The target was a DUF3224 family protein from Streptomycetaceae, possibly just one domain of it.

Target sequence: MDQASTAHTHQLTGTFSSADWQERALTPEGAEGPRLAQATVTNHFSGGVEAADTFCHYAIVYTHGQVGSFTGLESLTGTVDGRAGSFALEERGSFTEDGSVTCELTVVPGSGTGELAGLTGAGGFVYRAGTKDVPYTFGYTLPEGD

Starting minibinder: DEREFEVRVPADASLRELQYIARELAREHRYYFFQIPGYDWFADQGERDPDGKYAYLTIRLLR

The two are predicted to dock like this:
């Protein structure tokens, strides 16, 4: 199998759910132009990645109505393919008026601990309105522990 | 200073719909921060109307 486009040895899937969304507007009420906000959310990952009560922070721009984009960072503790440790994800994406969200995930280099030391990886999700459990993909590589 | 609002929402509301409702409530009352409680907020968040189509959600606002 040719996997040159992914550059990662292992592919995982799963779902996550979200709770405790907190959001703060940063631009003044009534100001012209794009609106900025920041948010935190707690996620629960299941499947290939298992991590409860993650910490996720987003920087958000609303370009018009409920449409915009975001970047974020998420700290996860749990397992990747059964290996225990912690790591961080860099996240970036966009959202549309119909409630859909598309997001890319990338492991922050050097963030892995425990059995995840040296973890690299990338993945993503597409959230569709009405979905409680959001499917994700995650490709990863670990250094040989031989 | 904080304030809580009880809001009637569709029982099957998505997180995005709840975020929109909460954000607009915060703007209407001139708050800059809102919090939507809990996991699985549309299924476990509170008392429902008798026919089960709506739920009551408490949204927390701060200045």
């Amino acid at each position: 199998m040719d996997q040159a486009s992914t550059a990662h040895t292992h592919q995982l899937t799963g779902t996550f759910s979200s709770a405790d969304w907190q959001e703060r507007a940063l631009t003044p009420e009534g100001a012209e132009g794009p609106r900025l906000a920041q948010a935190t959310v707690t996620n629960h990952f299941s499947g290939g990645v298992e991590a409860a009560d993650t910490f996720c922070h987003y920087a958000i721009v609303y370009t018009h109505g409920q449409v915009g984009s975001f970047t974020g960072l998420e700290s996860l503790t749990g397992t990747v393919d059964g290996r225990a440790g912690s790591f961080a994800l860099e996240e970036r994406g966009s959202f549309t008026e119909d409630g859909s969200v598309t997001c890319e995930l990338t492991v922050v280099p050097g963030s892995g601990t425990g059995e995840l030391a040296g973890l690299t990886g990338a993945g993503g999700f597409v959230y569709r309105a009405g979905t409680k459990d959001v499917p994700y993909t995650f490709g990863y590589t670990l250094p040989e522990g031989d | 200073d904080e304030r809580e609002f009880e809001v009637r929402v569709p029982a099957d509301a998505s997180l995005r719909e709840l975020q929109y409702i909460a954000r607009e409530l915060a703007r209407e009352h001139r708050y800059y921060f809102f919090q939507i409680p809990g996991y699985d907020w549309f299924a476990d968040q509170g008392e429902r109307d008798p026919d089960g189509k709506y739920a009551y959600l408490t949204i927390r606002l701060l200045r």

Every structure and outcome here reflects how a prediction model saw the interface, and none was measured in a lab.

## Mutant 1: R30G and I36L

R30G with I36L outperformed the starting design in silico and became the baseline. In a binder loop, Leu36 kept isoleucine's backbone hydrogen bond to target Trp21 and added packing against it, perhaps because leucine branches farther from the backbone. Gly30 gave up only a glancing contact with target Glu29. Elsewhere, binder Arg16 gained a hydrogen bond to the backbone of target Gly99, while binder Tyr39 eased off target Ala19.

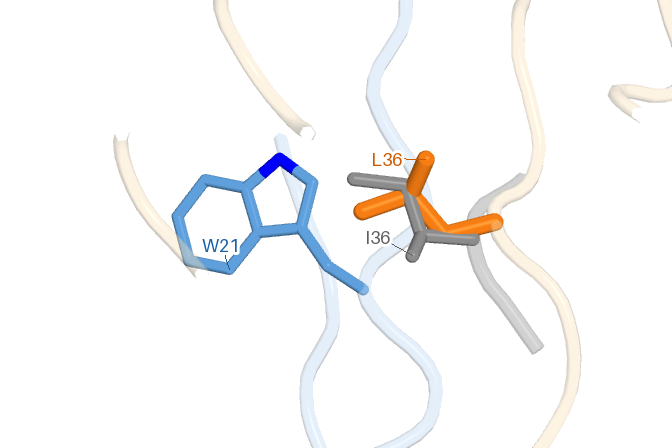
I36L beside target Trp21, with the old side chain gray, the new one orange and the target blue. Dashes in these pictures mark polar contacts in a single prediction; only those that persist from model to model count as bonds in the text.

## Mutant 2: L36K and F42Y

L36K with F42Y was predicted to be severely damaging, and the model could not place the binder reliably. Binder Leu36 had rested against target Trp21, whereas Phe42 had only grazed target Lys132. Putting a charge into that hydrophobic contact seemed the likelier cause.

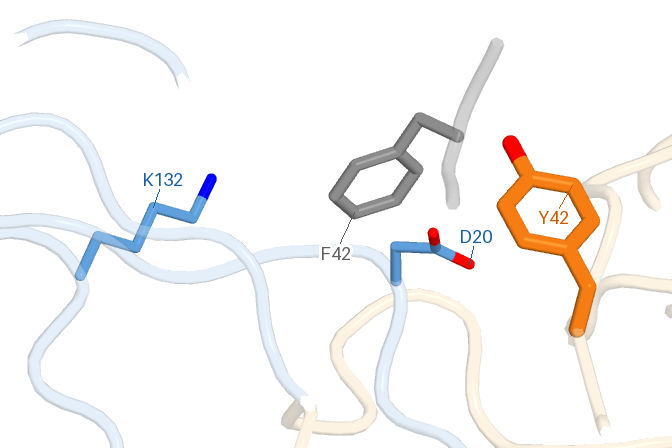
F42Y near target Asp20 and Lys132, overlaid on the baseline pose.

## Mutant 3: F34L and Q35L

The F34L and Q35L mutant underperformed badly in silico, with no dependable binding mode. In the binder's second strand, Phe34 had paired backbones with target Glu23 and packed against it and Trp21, while Gln35 lay against target Gln22. Leucine can make the same backbone bonds, so the trouble probably lay in side-chain fit.

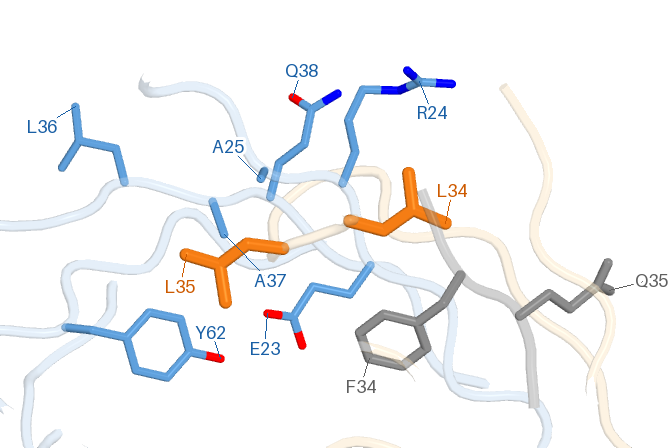
F34L and Q35L on the baseline pose, near target Glu23, Arg24 and Tyr62.

## Mutant 4: Q19A and P37H

Q19A and P37H made binding less likely, by the model. Gln19, on the binder's helix, had packed against target Trp21, which the short alanine hardly reached. Binder Leu15 picked up contact with that tryptophan, apparently without making up the loss. His37, like the proline before it, only brushed target Asp20.

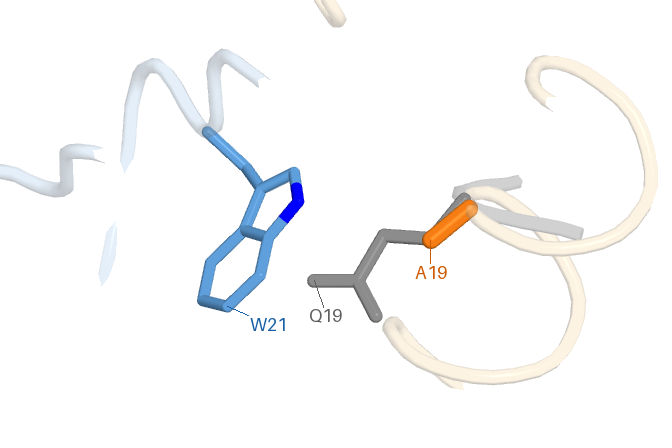
Q19A beside target Trp21.

## Mutant 5: Q19Y and R23F

Combining Q19Y with R23F was predicted to be highly damaging and left the binder's placement uncertain. Binder Arg23 had formed a salt bridge with target Glu23 and hydrogen bonds with target Tyr62 and Gln66. A phenyl ring can make none of these, and tyrosine at binder position 19 may also have crowded target Trp21.

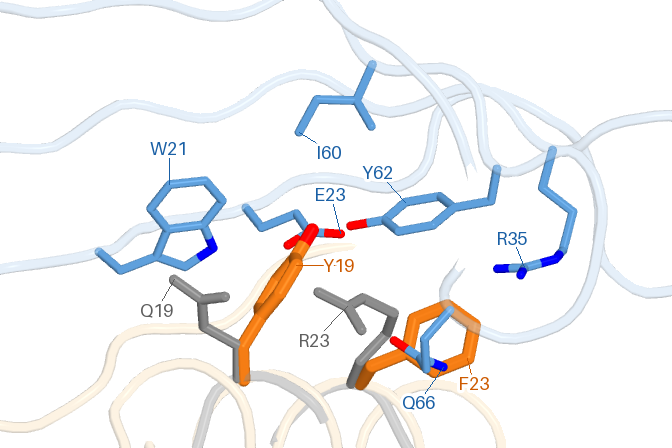
Q19Y and R23F on the baseline pose, near target Trp21, Glu23, Tyr62 and Gln66.

## Mutant 6: F33P and F42D

With F33P and F42D, the model judged binding far less likely and found no convincing complex. Binder Phe33 had lain against target Gln22 and Arg24, between two residues that paired with the target's backbone. Proline lacks an amide hydrogen and fits strands poorly, so it plausibly disturbed that pairing. Binder Phe42 had offered little contact to lose.

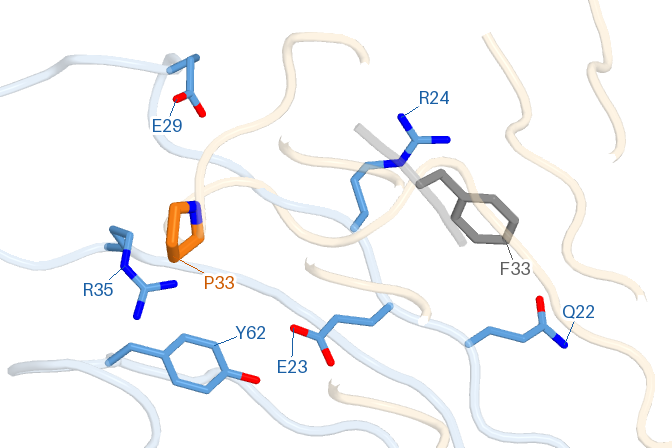
F33P overlaid on the baseline pose, near target Gln22, Glu23 and Arg24.

## Mutant 7: Y39R and F42D

Y39R with F42D was predicted to be advantageous, and both changes were carried forward. The two aromatic loop residues had only skimmed the target. Now binder Arg39 packed against target Ala19 and formed a salt bridge with target Asp53, while binder Asp42 settled against target Lys132. Matching charges may have helped at both sites. The result also pointed to proline as the main problem in mutant 6, which shared F42D.

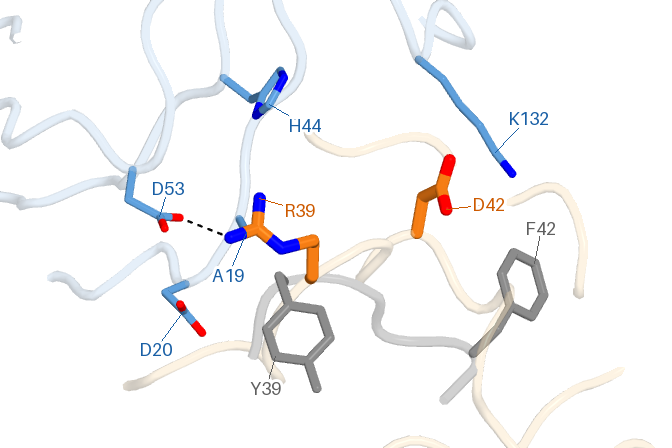
Y39R and F42D with target Ala19, Asp53 and Lys132.

## Mutant 8: R27V and D42K

R27V plus D42K underperformed the new baseline by a wide margin in silico. On the binder's helix, Val27 still touched target Glu29 but lost arginine's salt bridge to it. Binder Lys42 no longer contacted target Lys132, as might be expected of two positive side chains. Either loss could have mattered.

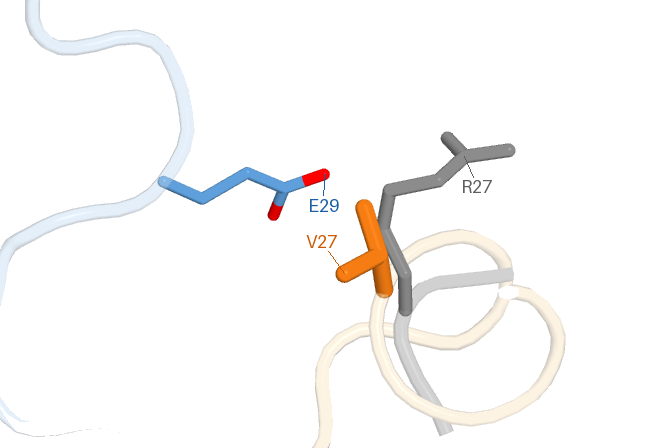
R27V beside target Glu29.

## Mutant 9: R16L and Q19F

The pair R16L and Q19F was predicted to be very damaging. Binder Arg16 had reached from the helix to hydrogen-bond with the backbone of target Gln66 and Gly99, whereas leucine offered only packing against target Gly99 and Val101. Binder Phe19 stayed against target Trp21, but Asp42 lost contact with target Lys132. The unreplaced hydrogen bonds were a plausible cost.

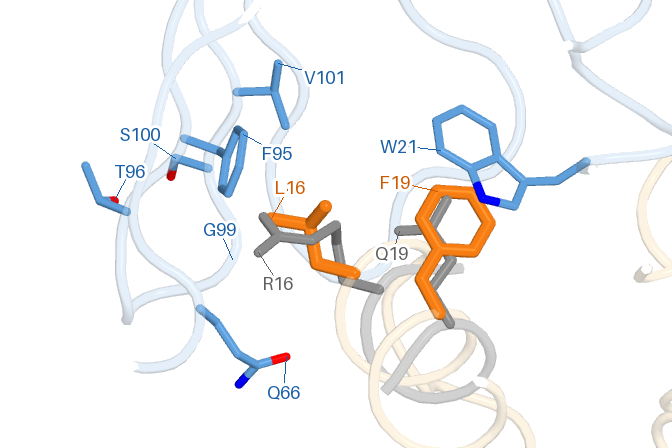
R16L and Q19F among target Trp21, Gln66, Gly99 and Val101.

## Mutant 10: S14N and R16V

S14N together with R16V left the design less likely to bind, by the model. Binder Val16 touched only target Gly99 and could not supply arginine's hydrogen bonds. In the preceding loop, Asn14 traded serine's packing against target Ala129 for faint contacts. Both changes thinned the interface, so neither could be singled out.

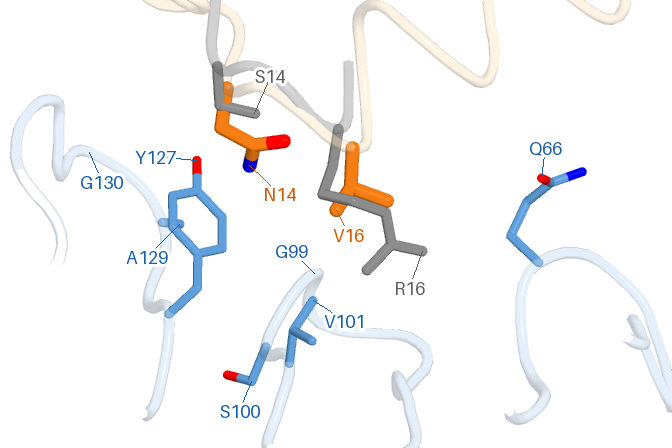
S14N and R16V near target Gln66, Gly99, Tyr127 and Ala129.

## Mutant 11: R23K and W41L

In silico, R23K with W41L underperformed heavily. Binder Lys23 kept its contacts with target Tyr62 but lost the salt bridge to target Glu23 and the hydrogen bond to target Gln66. In the binder's loop, Trp41 had covered target Ser18, Ala19 and Trp21, and the smaller leucine made no lasting contact. Preserving charge and hydrophobicity did not preserve the interactions.

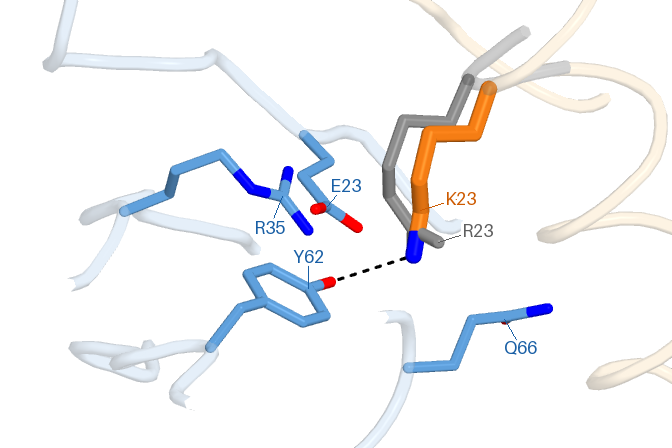
R23K with target Glu23, Arg35, Tyr62 and Gln66.

## Mutant 12: Q35K and L36G

Q35K and L36G made binding much less likely, by the model, which gave no trustworthy placement. Glycine removed the binder side chain that had packed against target Trp21, and its flexibility may have loosened the backbone bond there. Any effect of binder Lys35 on the contact with target Gln22 could not be separated out.

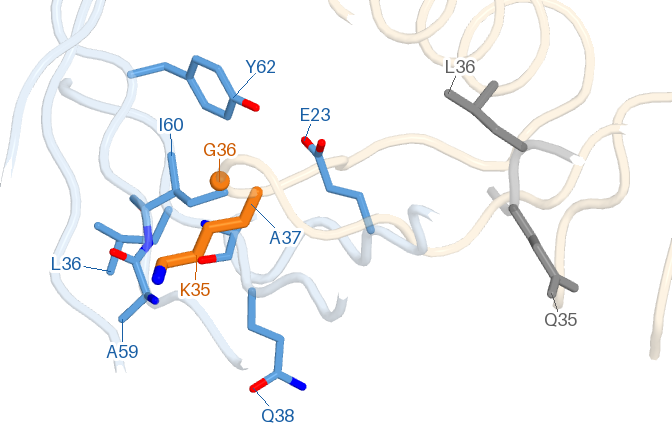
Q35K and L36G on the baseline pose, with target Glu23, Gln38 and Tyr62.

## Mutant 13: F33V and F34K

F33V with F34K was predicted to be strongly damaging, and no reliable complex emerged. Between them, the binder's two phenylalanines had covered the target from Trp21 to Arg24. Valine suits a strand but offers less surface, and lysine brought a charge to a site of aromatic packing, so both may have contributed.

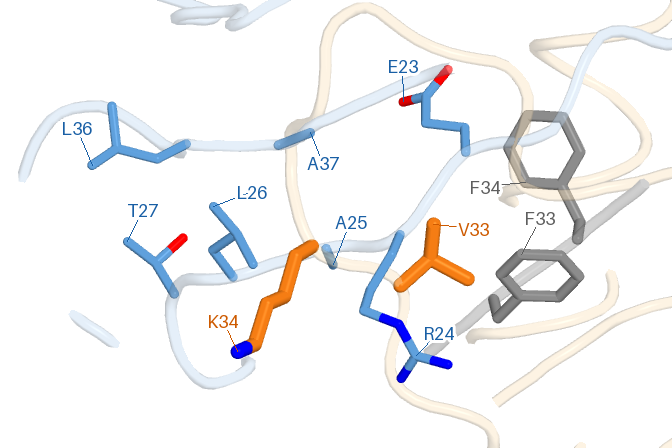
F33V and F34K on the baseline pose, near target Glu23, Arg24 and Ala25.

## Mutant 14: R16Y and D42Y

The mutant carrying R16Y and D42Y underperformed in silico. Binder Tyr16 packed against target Gly99, but its hydroxyl reproduced neither of arginine's bonds to the target backbone. Binder Tyr42 lost aspartate's contact with target Lys132. Added aromatic surface apparently did not compensate for the polar groups removed.

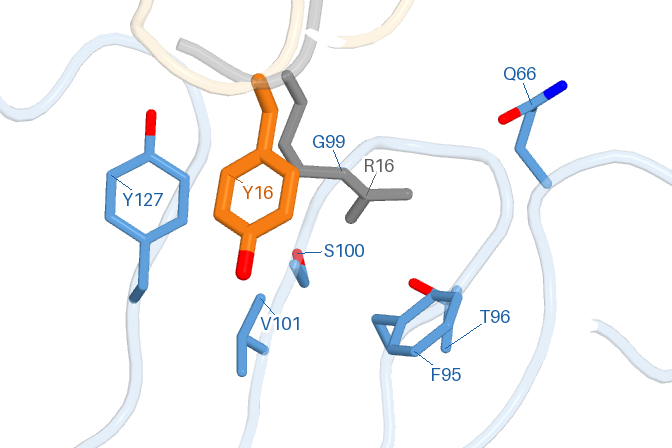
R16Y near target Gln66, Phe95 and Gly99.

## Mutant 15: R23E and R63A

R23E with R63A outperformed the baseline in silico and replaced it. Binder Arg23 had paired with target Glu23, and the new glutamate paired with target Arg35 instead, still packing against target Tyr62 and hydrogen-bonding to Gln66. This patch offered partners of both signs, which probably allowed the charge reversal.

Binder Ala63, in the third strand, shed only a marginal contact with target Arg24. Elsewhere, binder Ser14 shifted from target Ala129 to Tyr127 and Leu15 reached target Ser18, while packing against target Glu29 and Lys132 was lost. The gain could not be assigned to one change.

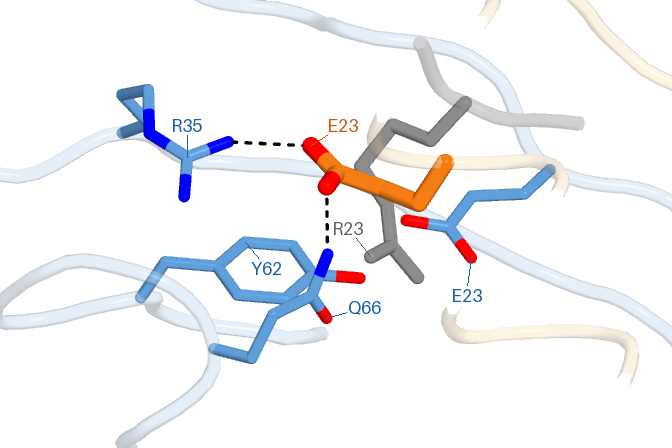
Binder change R23E among target Glu23, Arg35, Tyr62 and Gln66.

## Mutant 16: S14G and D44T

S14G and D44T were predicted to be advantageous together, and both were kept. Binder Gly14 lost serine's hydrogen bond and packing with target Tyr127, but binder Glu17 took over both. Target Gln66 gained a hydrogen bond from binder Arg16 and lost one from Tyr20. Glycine may have let the start of the helix settle differently. Binder position 44 made no stable contact before or after, so contacts did not explain any part it played.

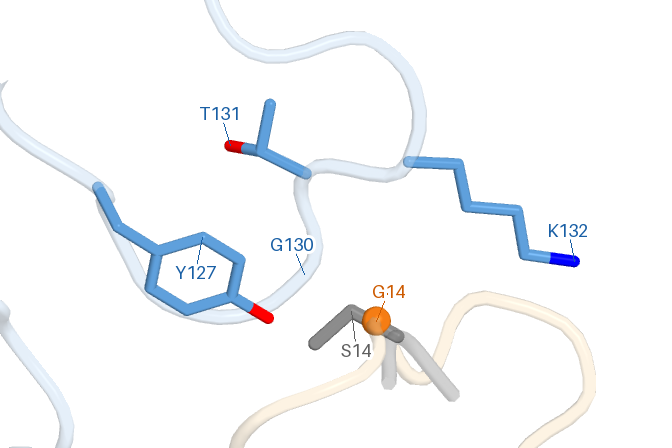
S14G near target Tyr127, Gly130, Thr131 and Lys132.

## Mutant 17: R16F and Y20R

R16F with Y20R was predicted to be tolerated, about level with the baseline, and was not carried forward. Binder Phe16 lost arginine's hydrogen bonds but nestled among target Trp21, Val101, Phe125 and Tyr127. Where binder Tyr20 had simply leaned on target Gln66, Arg20 bonded to the backbone of target Gln66, Thr96 and Glu97. Binder Glu17 lost its contacts with target Tyr127 and Ala129. Arg20 may have taken over the polar role that the other replacements of Arg16 left unfilled.

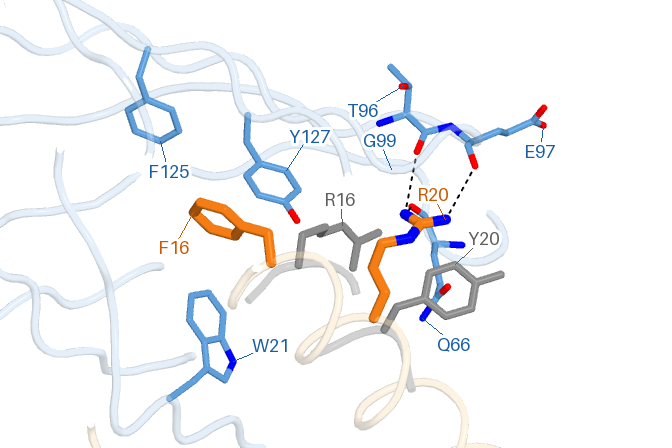
R16F and Y20R with target Trp21, Gln66, Thr96, Glu97, Phe125 and Tyr127.

## Mutant 18: Y20S and R27D

Y20S plus R27D underperformed sharply in silico, leaving no credible docking arrangement. Binder Tyr20 had packed against target Gln66, and binder Arg27 against target Arg35 despite their like charges. Aspartate might have seemed a natural partner for that target arginine, but both replacements were much shorter and may have sacrificed packing.

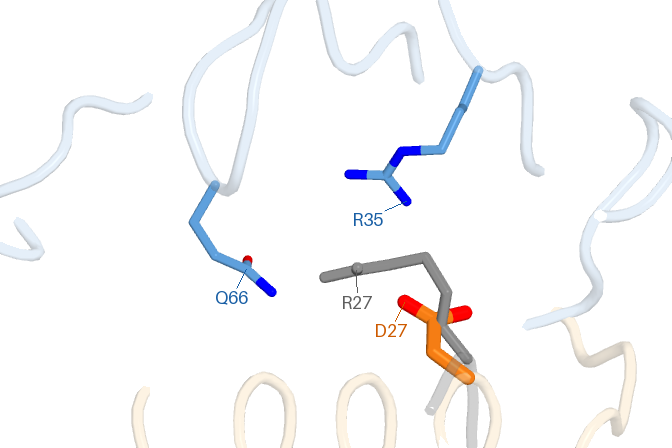
R27D on the baseline pose, near target Arg35 and Gln66.

## What the predictions favored

The best design was mutant 16, which far outperformed the start in silico and carried S14G, R23E, R30G, I36L, Y39R, F42D, D44T and R63A.

Final sequence: DEREFEVRVPADAGLRELQYIAEELAREHGYYFFQLPGRDWDATQGERDPDGKYAYLTIRLLA

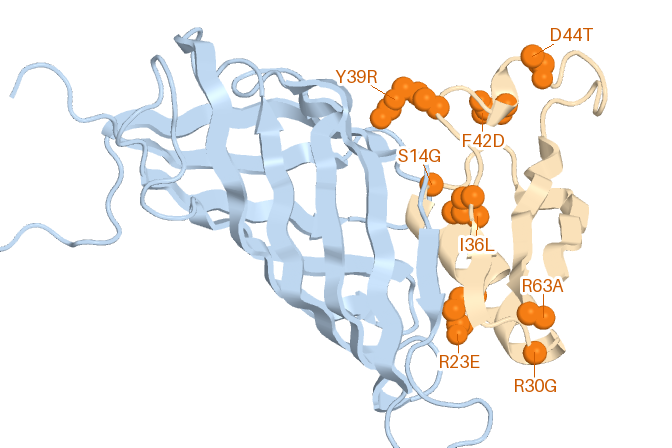
The final complex, with the target pale blue, the binder pale orange and side chains that differ from the start as orange spheres.

Because changes came in pairs, preferences at single positions remained inferences. The predictions favored a binder strand and loop that paired backbones with the target, through Tyr32, Phe34, Leu36 and Pro37 opposite target Ala25, Glu23, Trp21 and Asp20. Aromatic rings suited binder positions 33 and 34, and target Trp21 was covered by binder Leu15, Gln19, Phe34 and Leu36.

On the binder's helix, the model favored an arginine able to reach the backbone of target Gln66, either at position 16 or at 20 alongside Phe16. It also favored Glu23 facing target Arg35, Gly14 with Glu17 beside target Tyr127, and long side chains at 20 and 27. In the binder's later loop, the preferred set was Arg39, a bulky Trp41 and an acidic residue at 42 facing target Lys132.

The changes to avoid in the binder, by these predictions, were proline or loss of the rings in the pairing strand, lysine or glycine at 36, a positive charge at 42, and removal of the polar contacts at 16 or 23 with nothing to replace them.